Side-chain replacements in a minibinder against an Archaeoglobi transcriptional regulator

The target was a transcriptional regulator from Archaeoglobi, possibly a single domain of it.

Target sequence: MLLREELFTQSGNEKGKKVLKLLARSGVCEVLFKLETGPRKFSQLMFDVKINPGALSRHLKTLVELGAVSKNDLEMYELTEYGRELISILRQFFEVGDYSKLRIRTSYFE

Starting binder sequence: PSERERLKERGMEIVAEIFEYLFKRLGENSLSDIVRFVEVKNAVRSGKNPREALRLVEELARELMQ

The predicted pose of the binder on its target:
Amino acid sequence: MLLREELFTQSGNEKGKKVLKLLARSGVCEVLFKLETGPRKFSQLMFDVKINPGALSRHLKTLVELGAVSKNDLEMYELTEYGRELISILRQFFEVGDYSKLRIRTSYFE
Amino acid sequence: PSERERLKERGMEIVAEIFEYLFKRLGENSLSDIVRFVEVKNAVRSGKNPREALRLVEELARELMQ
């Protein structure tokens, strides 16, 4: 696992902290989740995520610099292998919130 | 409920507590803590070894939430 291997180096640990800080910014997770379903042009992401062009441009630049996203020959953004591993971990993390909601709902109906 | 079911349920309760802690601090966490949490959560959820999984999640809680 590229993500796990990287996390055990000083450089990789600092990169991971930058990734998490970026994810806390408005619209970044949504951009990554949109790219999970396939490559997207800048305008497609801007429209679908409803994010201003300046913010989207900066987020994509940072994601490319961190190696989670790349820009292909058709001027489309797509997830790298590292980016796909990151999204997989994030989905498994966020799904715990869904389990908490399900547990609460089950308790109310029992 | 069986002892296995009670241990798994207790483990999932602690998983939920750690999740809330990490989620509130998402921009401040290390990615390694998120990966470790996901791995322990999967062990608890599997139910394959509920006593060991409970021990792991309790240890993680102590390390992260002190």

All structures and binding outcomes below are in silico predictions, not measurements.

Trial 1 introduced N29->V into the starting design, the initial parent. This loop residue of the binder only grazed target K17 and L20. With the replacement, predicted binding came out about equal to that of the parent, which was retained. Valine made the same glancing contacts, probably too peripheral for a change in polarity to matter.

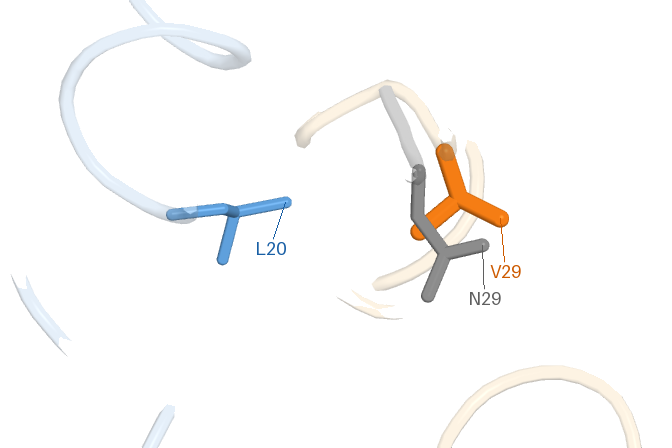
N29->V near target L20, with the old side chain in gray, the new one in orange and target residues in blue. Dashes in these pictures mark polar contacts in a single prediction; some don't hold up in repeat predictions, and the text doesn't count them.

Trial 2 combined E13->I + L26->A in the binder's first helix. E13 had brushed target R103, and L26 had packed against target F93 and F94. With both in place, the target was predicted to be engaged less well than by the parent. I13 made no consistent contact, A26 only skimmed target L20, and binder F23 lost target F93. Reduced hydrophobic burial at position 26 was a plausible cause, although the two replacements were not separated.

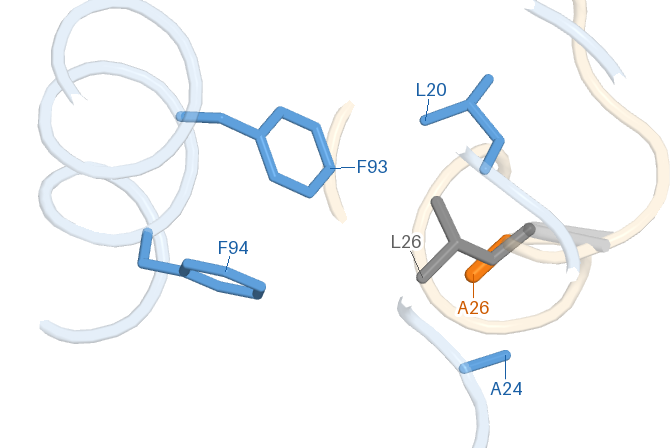
L26->A with target L20, A24, F93 and F94.

Trial 3 tested F19->M in the first helix, where phenylalanine lay against target F93, V96 and G97. The predicted effect on binding was strongly unfavorable. Methionine reached the same three residues, but binder L26 lost target F94, and binder R45 lost its hydrogen bond and packing with target Y99. A flexible chain may have supported the surrounding interface less well than a rigid ring.

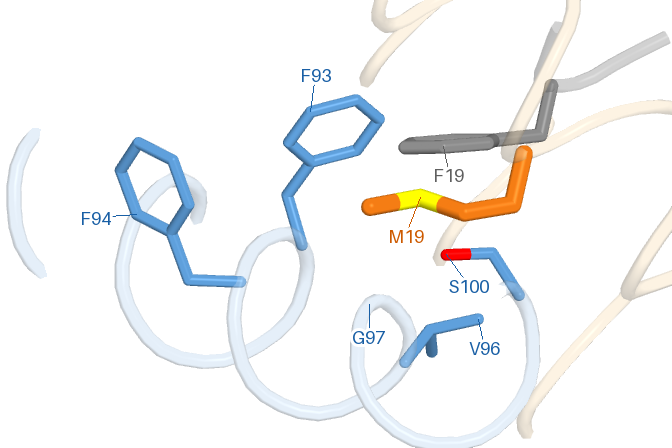
F19->M with target F93, F94, V96, G97 and S100.

Trial 4 paired N29->M + K41->R. N29 had lightly touched target K17 and L20, while K41, in the second helix, had rested on target V96. Modelled binding came out weaker than for the parent. M29 remained peripheral, whereas R41 hydrogen-bonded to the backbone of target Q92 and F93 and formed packing and a salt bridge with target E95. Binder F23, L26 and S30 gained contacts with target Y108, F109 and N13, respectively, but binder F19 lost target V96 and G97, and binder F23 lost target F93. The gains apparently did not compensate for the lost aromatic packing, though neither replacement could be singled out.

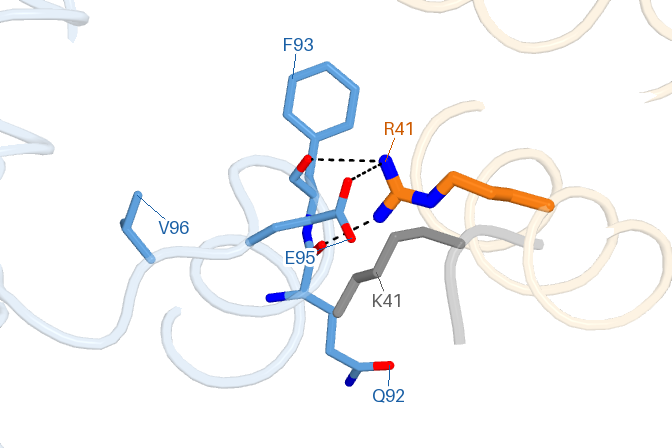
K41->R with target Q92, F93, E95 and V96.

Trial 5 examined E39->F in the second helix, where glutamate formed a salt bridge with target R4. With phenylalanine in place, the target was predicted to be engaged far less well than by the parent. No reliable binding pose emerged, so contacts could not be assigned. A bulky, uncharged ring was presumably a poor substitute for an acid beside this arginine.

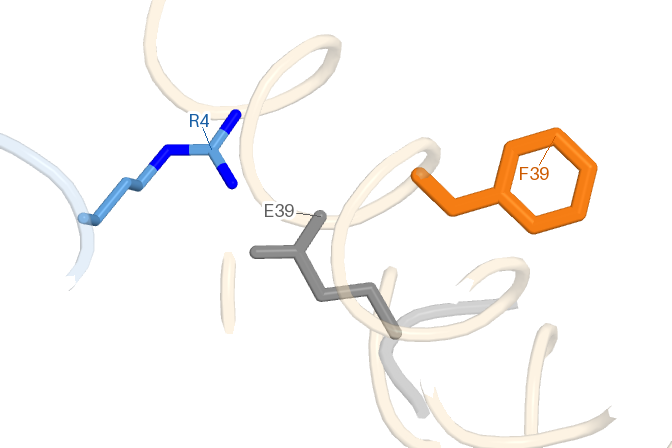
E39->F, overlaid on the parent's pose, with target R4.

Trial 6 introduced L26->M at the leucine that contacted target F93 and F94. The computed effect on binding was essentially null, and the parent was kept. Methionine retained F93 but not F94, and the hydrogen bond from binder R45 to target Y99 disappeared. One mid-sized hydrophobic side chain seemed able to stand in for another here.

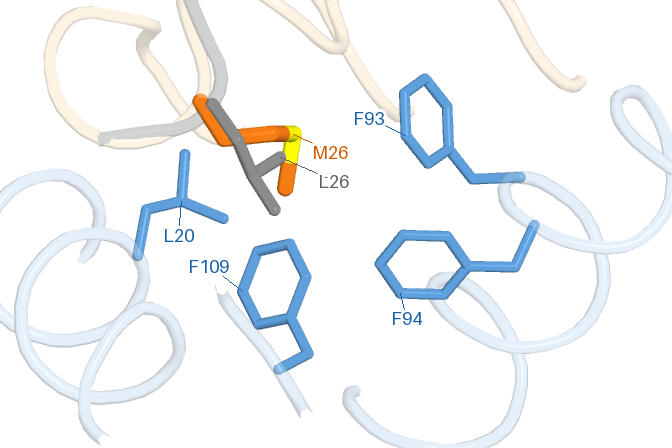
L26->M with target L20, F93, F94 and F109.

Trial 7 tested S30->A in the binder's loop, where serine made marginal contact with target N13, K17 and L20. Predicted binding came out about level with the parent, which again stayed. Alanine grazed the same residues, suggesting that the hydroxyl contributed little. The hydrogen bond between binder R45 and target Y99 was again lost without evident cost.

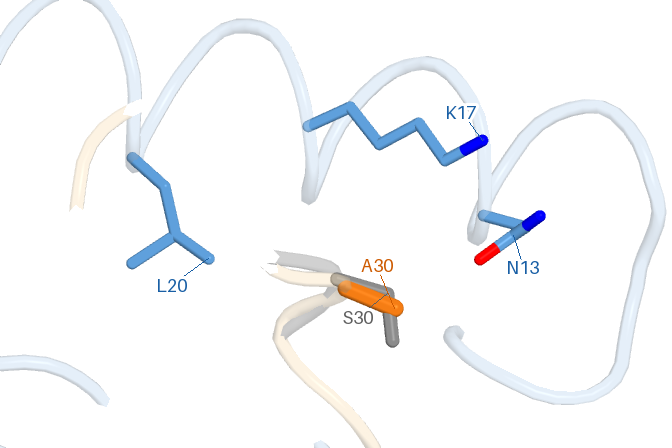
S30->A with target N13, K17 and L20.

Trial 8 combined F19->M + S30->G. F19 had covered target F93, V96 and G97, and S30 had brushed target N13, K17 and L20. With this pair, the target was engaged worse in the model than by the parent. The binder shifted, placing M19 against target F93 and F94 and leaving G30 in light contact with N13 and K17. Binder L26 moved from target F93 to L20, binder L31 gained a backbone hydrogen bond to target N13, and binder S32 met target F8, while binder R45 lost target Y99. The penalty was smaller than for F19->M alone, perhaps because a more flexible loop let the binder resettle.

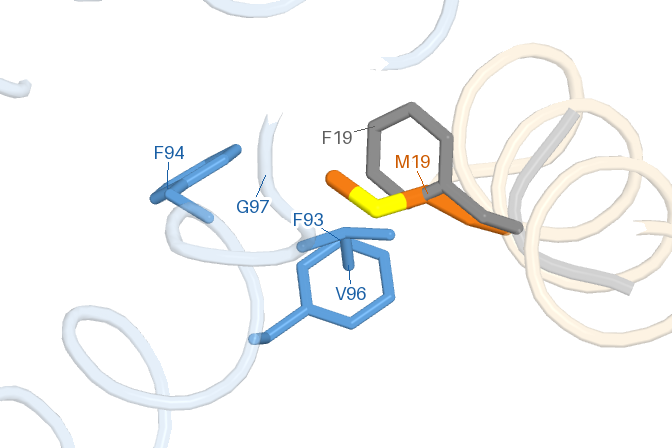
F19->M with target F93, F94, V96 and G97.

Trial 9 paired F19->Y + R45->Y. F19 had lain on target F93, V96 and G97, while R45, in the second helix, had packed against and hydrogen-bonded to target Y99. The predicted effect on binding was favorable, and this variant became the parent. Y19 preserved all three contacts, whereas Y45 only skimmed target V96 and Y99. Binder K41 gained a hydrogen bond to the backbone of target Q92, and binder L26 lost target F93. Keeping a ring at position 19 probably preserved the packing, but the gain could not be assigned to either tyrosine.

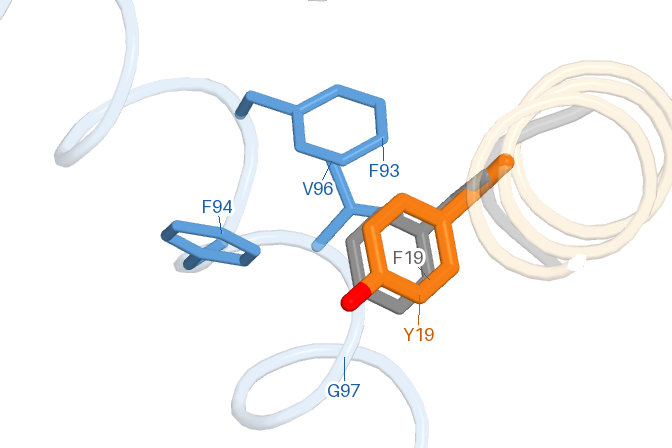
F19->Y with target F93, F94, V96 and G97.

Trial 10 introduced F37->A + E39->K in the second helix. F37 had packed against target F93 and V96, and E39 had paired with target R4. Computed binding came out much weaker than for the parent. Neither new residue held a stable contact, and binder V15, Y19 and F23 lost target V96, G97 and F93, respectively. Removing a ring from the hydrophobic face and placing a positive charge near the arginine could each have contributed.

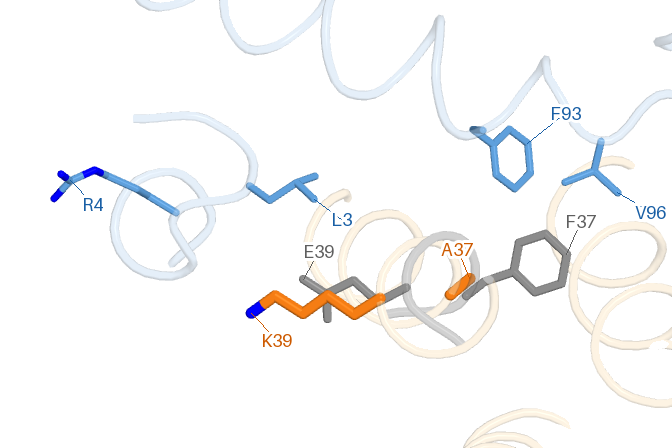
F37->A + E39->K with target L3, R4, F93 and V96.

Trial 11 tested Y19->V at the tyrosine that spanned target F93, V96 and G97. With valine in place, the target was predicted to be engaged much more poorly than by the parent. V19 still touched all three residues, but binder V15 lost target V96, and binder K41 lost both its hydrogen bond to the target Q92 backbone and a salt bridge with target E95. As with methionine, reaching the same neighbors seemed insufficient without the ring's broad surface.

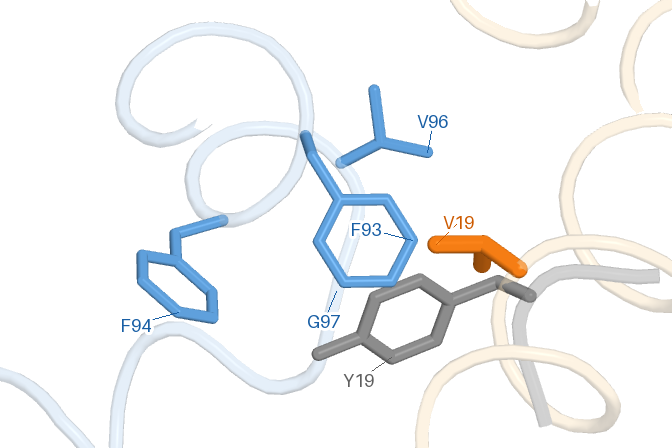
Y19->V with target F93, F94, V96 and G97.

Trial 12 examined L26->F at a leucine that, in this parent, packed only against target F94. The modelled effect on binding was favorable, and the replacement was carried forward. Phenylalanine contacted target L20, L23, A24, L90, F93 and F109. The larger ring probably filled a hydrophobic recess, bridging separate stretches of the target chain that leucine had not spanned.

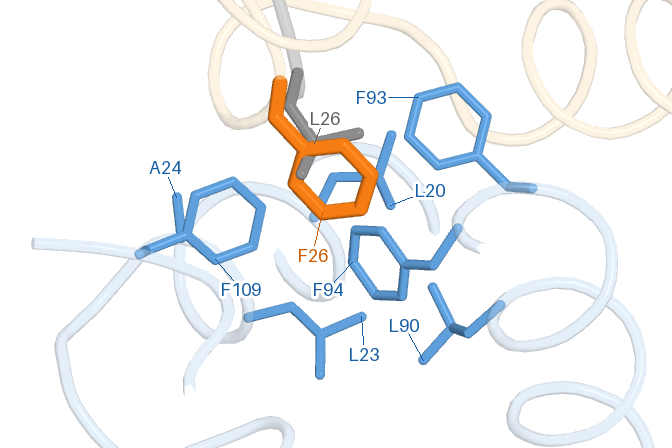
L26->F with target L20, L23, A24, L90, F93, F94 and F109.

Trial 13 introduced Y19->S, again at the ring covering target F93, V96 and G97. Predicted binding came out far weaker than for the parent. Serine kept only V96, binder V15 lost that same target residue, and binder K41 lost its polar links to target Q92 and E95. A hydroxyl without the ring apparently left this patch poorly covered.

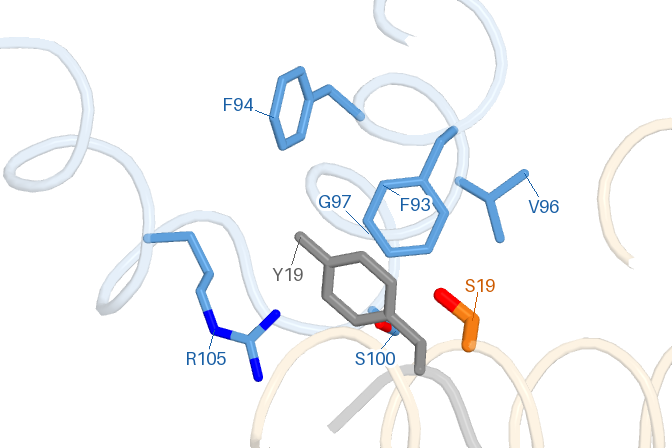
Y19->S with target F93, F94, V96, G97, S100 and R105.

Trial 14 tested K41->Y. The lysine had hydrogen-bonded to the backbone of target Q92, formed a salt bridge with target E95 and lain against target V96. With tyrosine in place, computed engagement of the target was far poorer than for the parent. The binder could not be placed with confidence. An uncharged, rigid ring was unlikely to reproduce the three roles of the flexible, positively charged lysine.

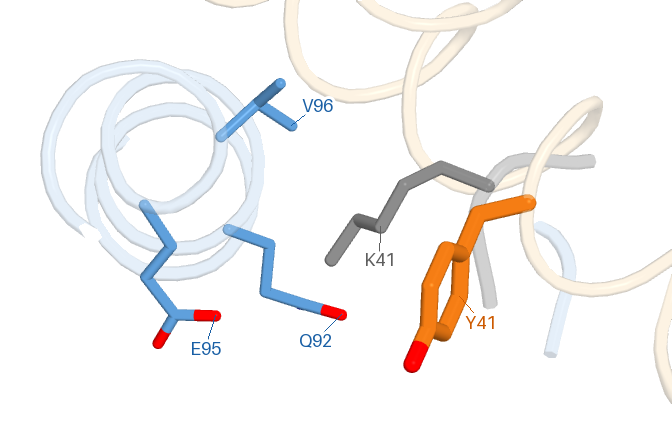
K41->Y, overlaid on the parent's pose, with target Q92, E95 and V96.

Trial 15 examined E39->D at a glutamate that, in the current parent, no longer made any consistent contact with the target. The predicted effect on binding was favorable, and the variant became the parent. Aspartate restored the salt bridge with target R4. Binder M12 also gained packing against target Y99, while binder F26 lost target L90. The shorter, less flexible acid may have held its charge in a better position for the arginine.

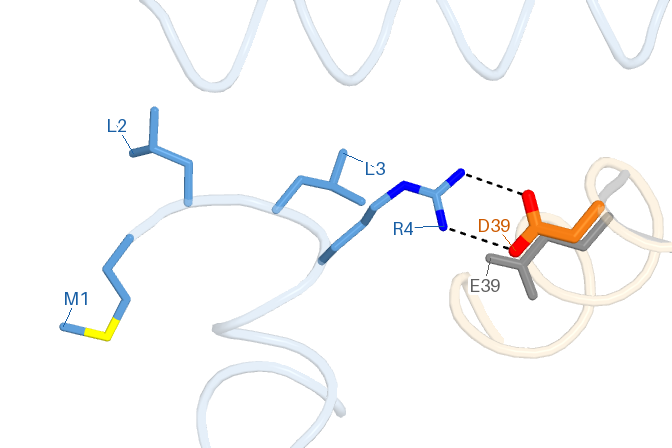
E39->D with target M1, L2, L3 and R4.

Trial 16 introduced the reversion F26->L, at a ring that contacted target L20, L23, A24, F93 and F109. With leucine, modelled binding came out weaker than for the parent. L26 reached only target F93 and F94, and binder F23 lost target F109. This supported the inference that the larger side chain filled the site more completely.

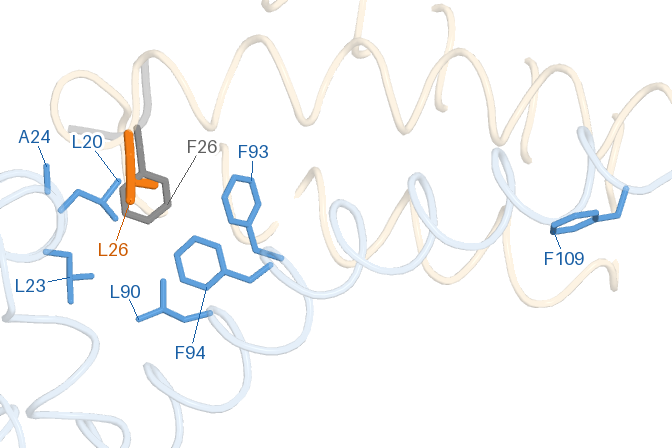
F26->L with target L20, L23, A24, L90, F93, F94 and F109.

Trial 17 tested F26->N at the same ring, seated among target L20, L23, A24, F93 and F109. With asparagine in place, the target was predicted to be engaged far worse than by the parent. N26 merely brushed A24, and binder F23 lost target F93. A small polar amide probably offered these nonpolar surroundings even less than leucine had.

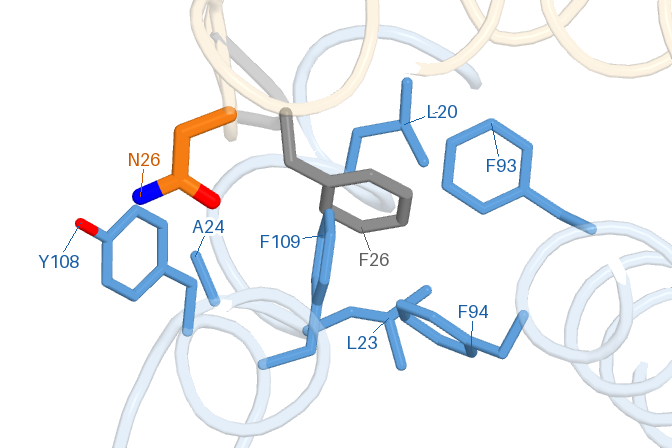
F26->N with target L20, L23, A24, F93, F94, Y108 and F109.

Trial 18 examined G27->A at the end of the first helix, where glycine lightly touched target L20, K21 and A24. The computed effect on binding was strongly unfavorable. No dependable pose was obtained, so contacts could not explain the result. Even a methyl group may have crowded the target helix, or the turn into the binder's loop may have required a backbone conformation favored by glycine.

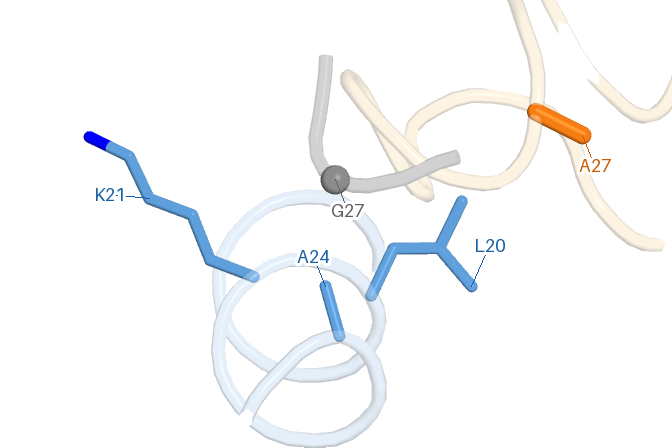
G27->A, overlaid on the parent's pose, with target L20, K21 and A24.

Trial 19 combined G27->R + V38->N. G27 had grazed target L20, K21 and A24, and V38, in the second helix, had packed against target Q92 and F93. Predicted binding came out much weaker than for the parent, and the pose was again uncertain. Losing the glycine could have sufficed, given the result with alanine, so the cost of a polar residue at position 38 remained unresolved.

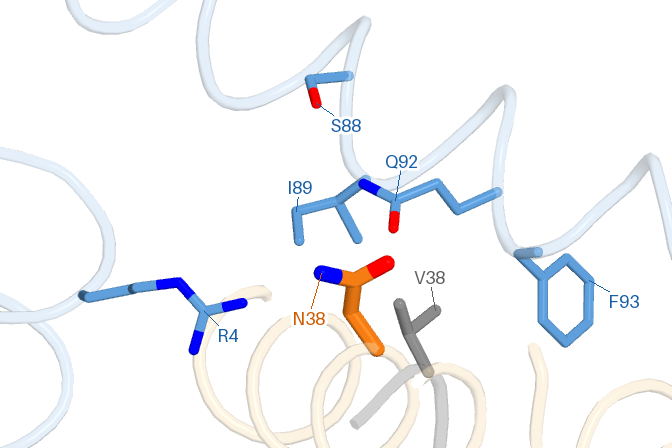
V38->N, overlaid on the parent's pose, with target R4, S88, I89, Q92 and F93.

The best design overall came from trial 15 and carried F19->Y + L26->F + E39->D + R45->Y. Its interface was modelled with confidence, and its predicted binding was far stronger than that of the starting design.

Final binder sequence: PSERERLKERGMEIVAEIYEYLFKRFGENSLSDIVRFVDVKNAVYSGKNPREALRLVEELARELMQ

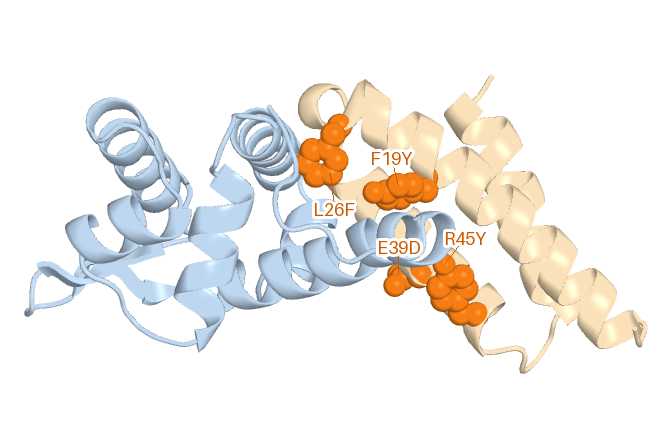
The final complex, with the target in pale blue, the binder in pale orange and side chains that differ from the start as orange spheres.

Overall, the predictions favored a broad hydrophobic face centered on target F93, which was contacted by binder Y19, L22, F23, F26, I34, F37 and V38. Aromatic rings were preferred at position 19, over target F93, V96 and G97, and at position 26, reaching target L20, L23, A24 and F109. Binder L31 and V35, which were never varied, extended the nonpolar surface toward target L3, L7, L86 and I89. Around this core, the predictions favored aspartate at position 39 for target R4, lysine at position 41 for target Q92 and E95, and glycine at position 27. Loop positions 29 and 30 tolerated valine and alanine, respectively, and the hydrogen bond from position 45 to target Y99 appeared dispensable. The changes to avoid, according to the predictions, were loss of the ring at 19, a small or polar residue at 26, a side chain at 27 and an aromatic residue in place of the charge at 39 or 41. Alanine at 37, lysine at 39, arginine at 41 and asparagine at 38 were also suspect, but each was tested only alongside another replacement.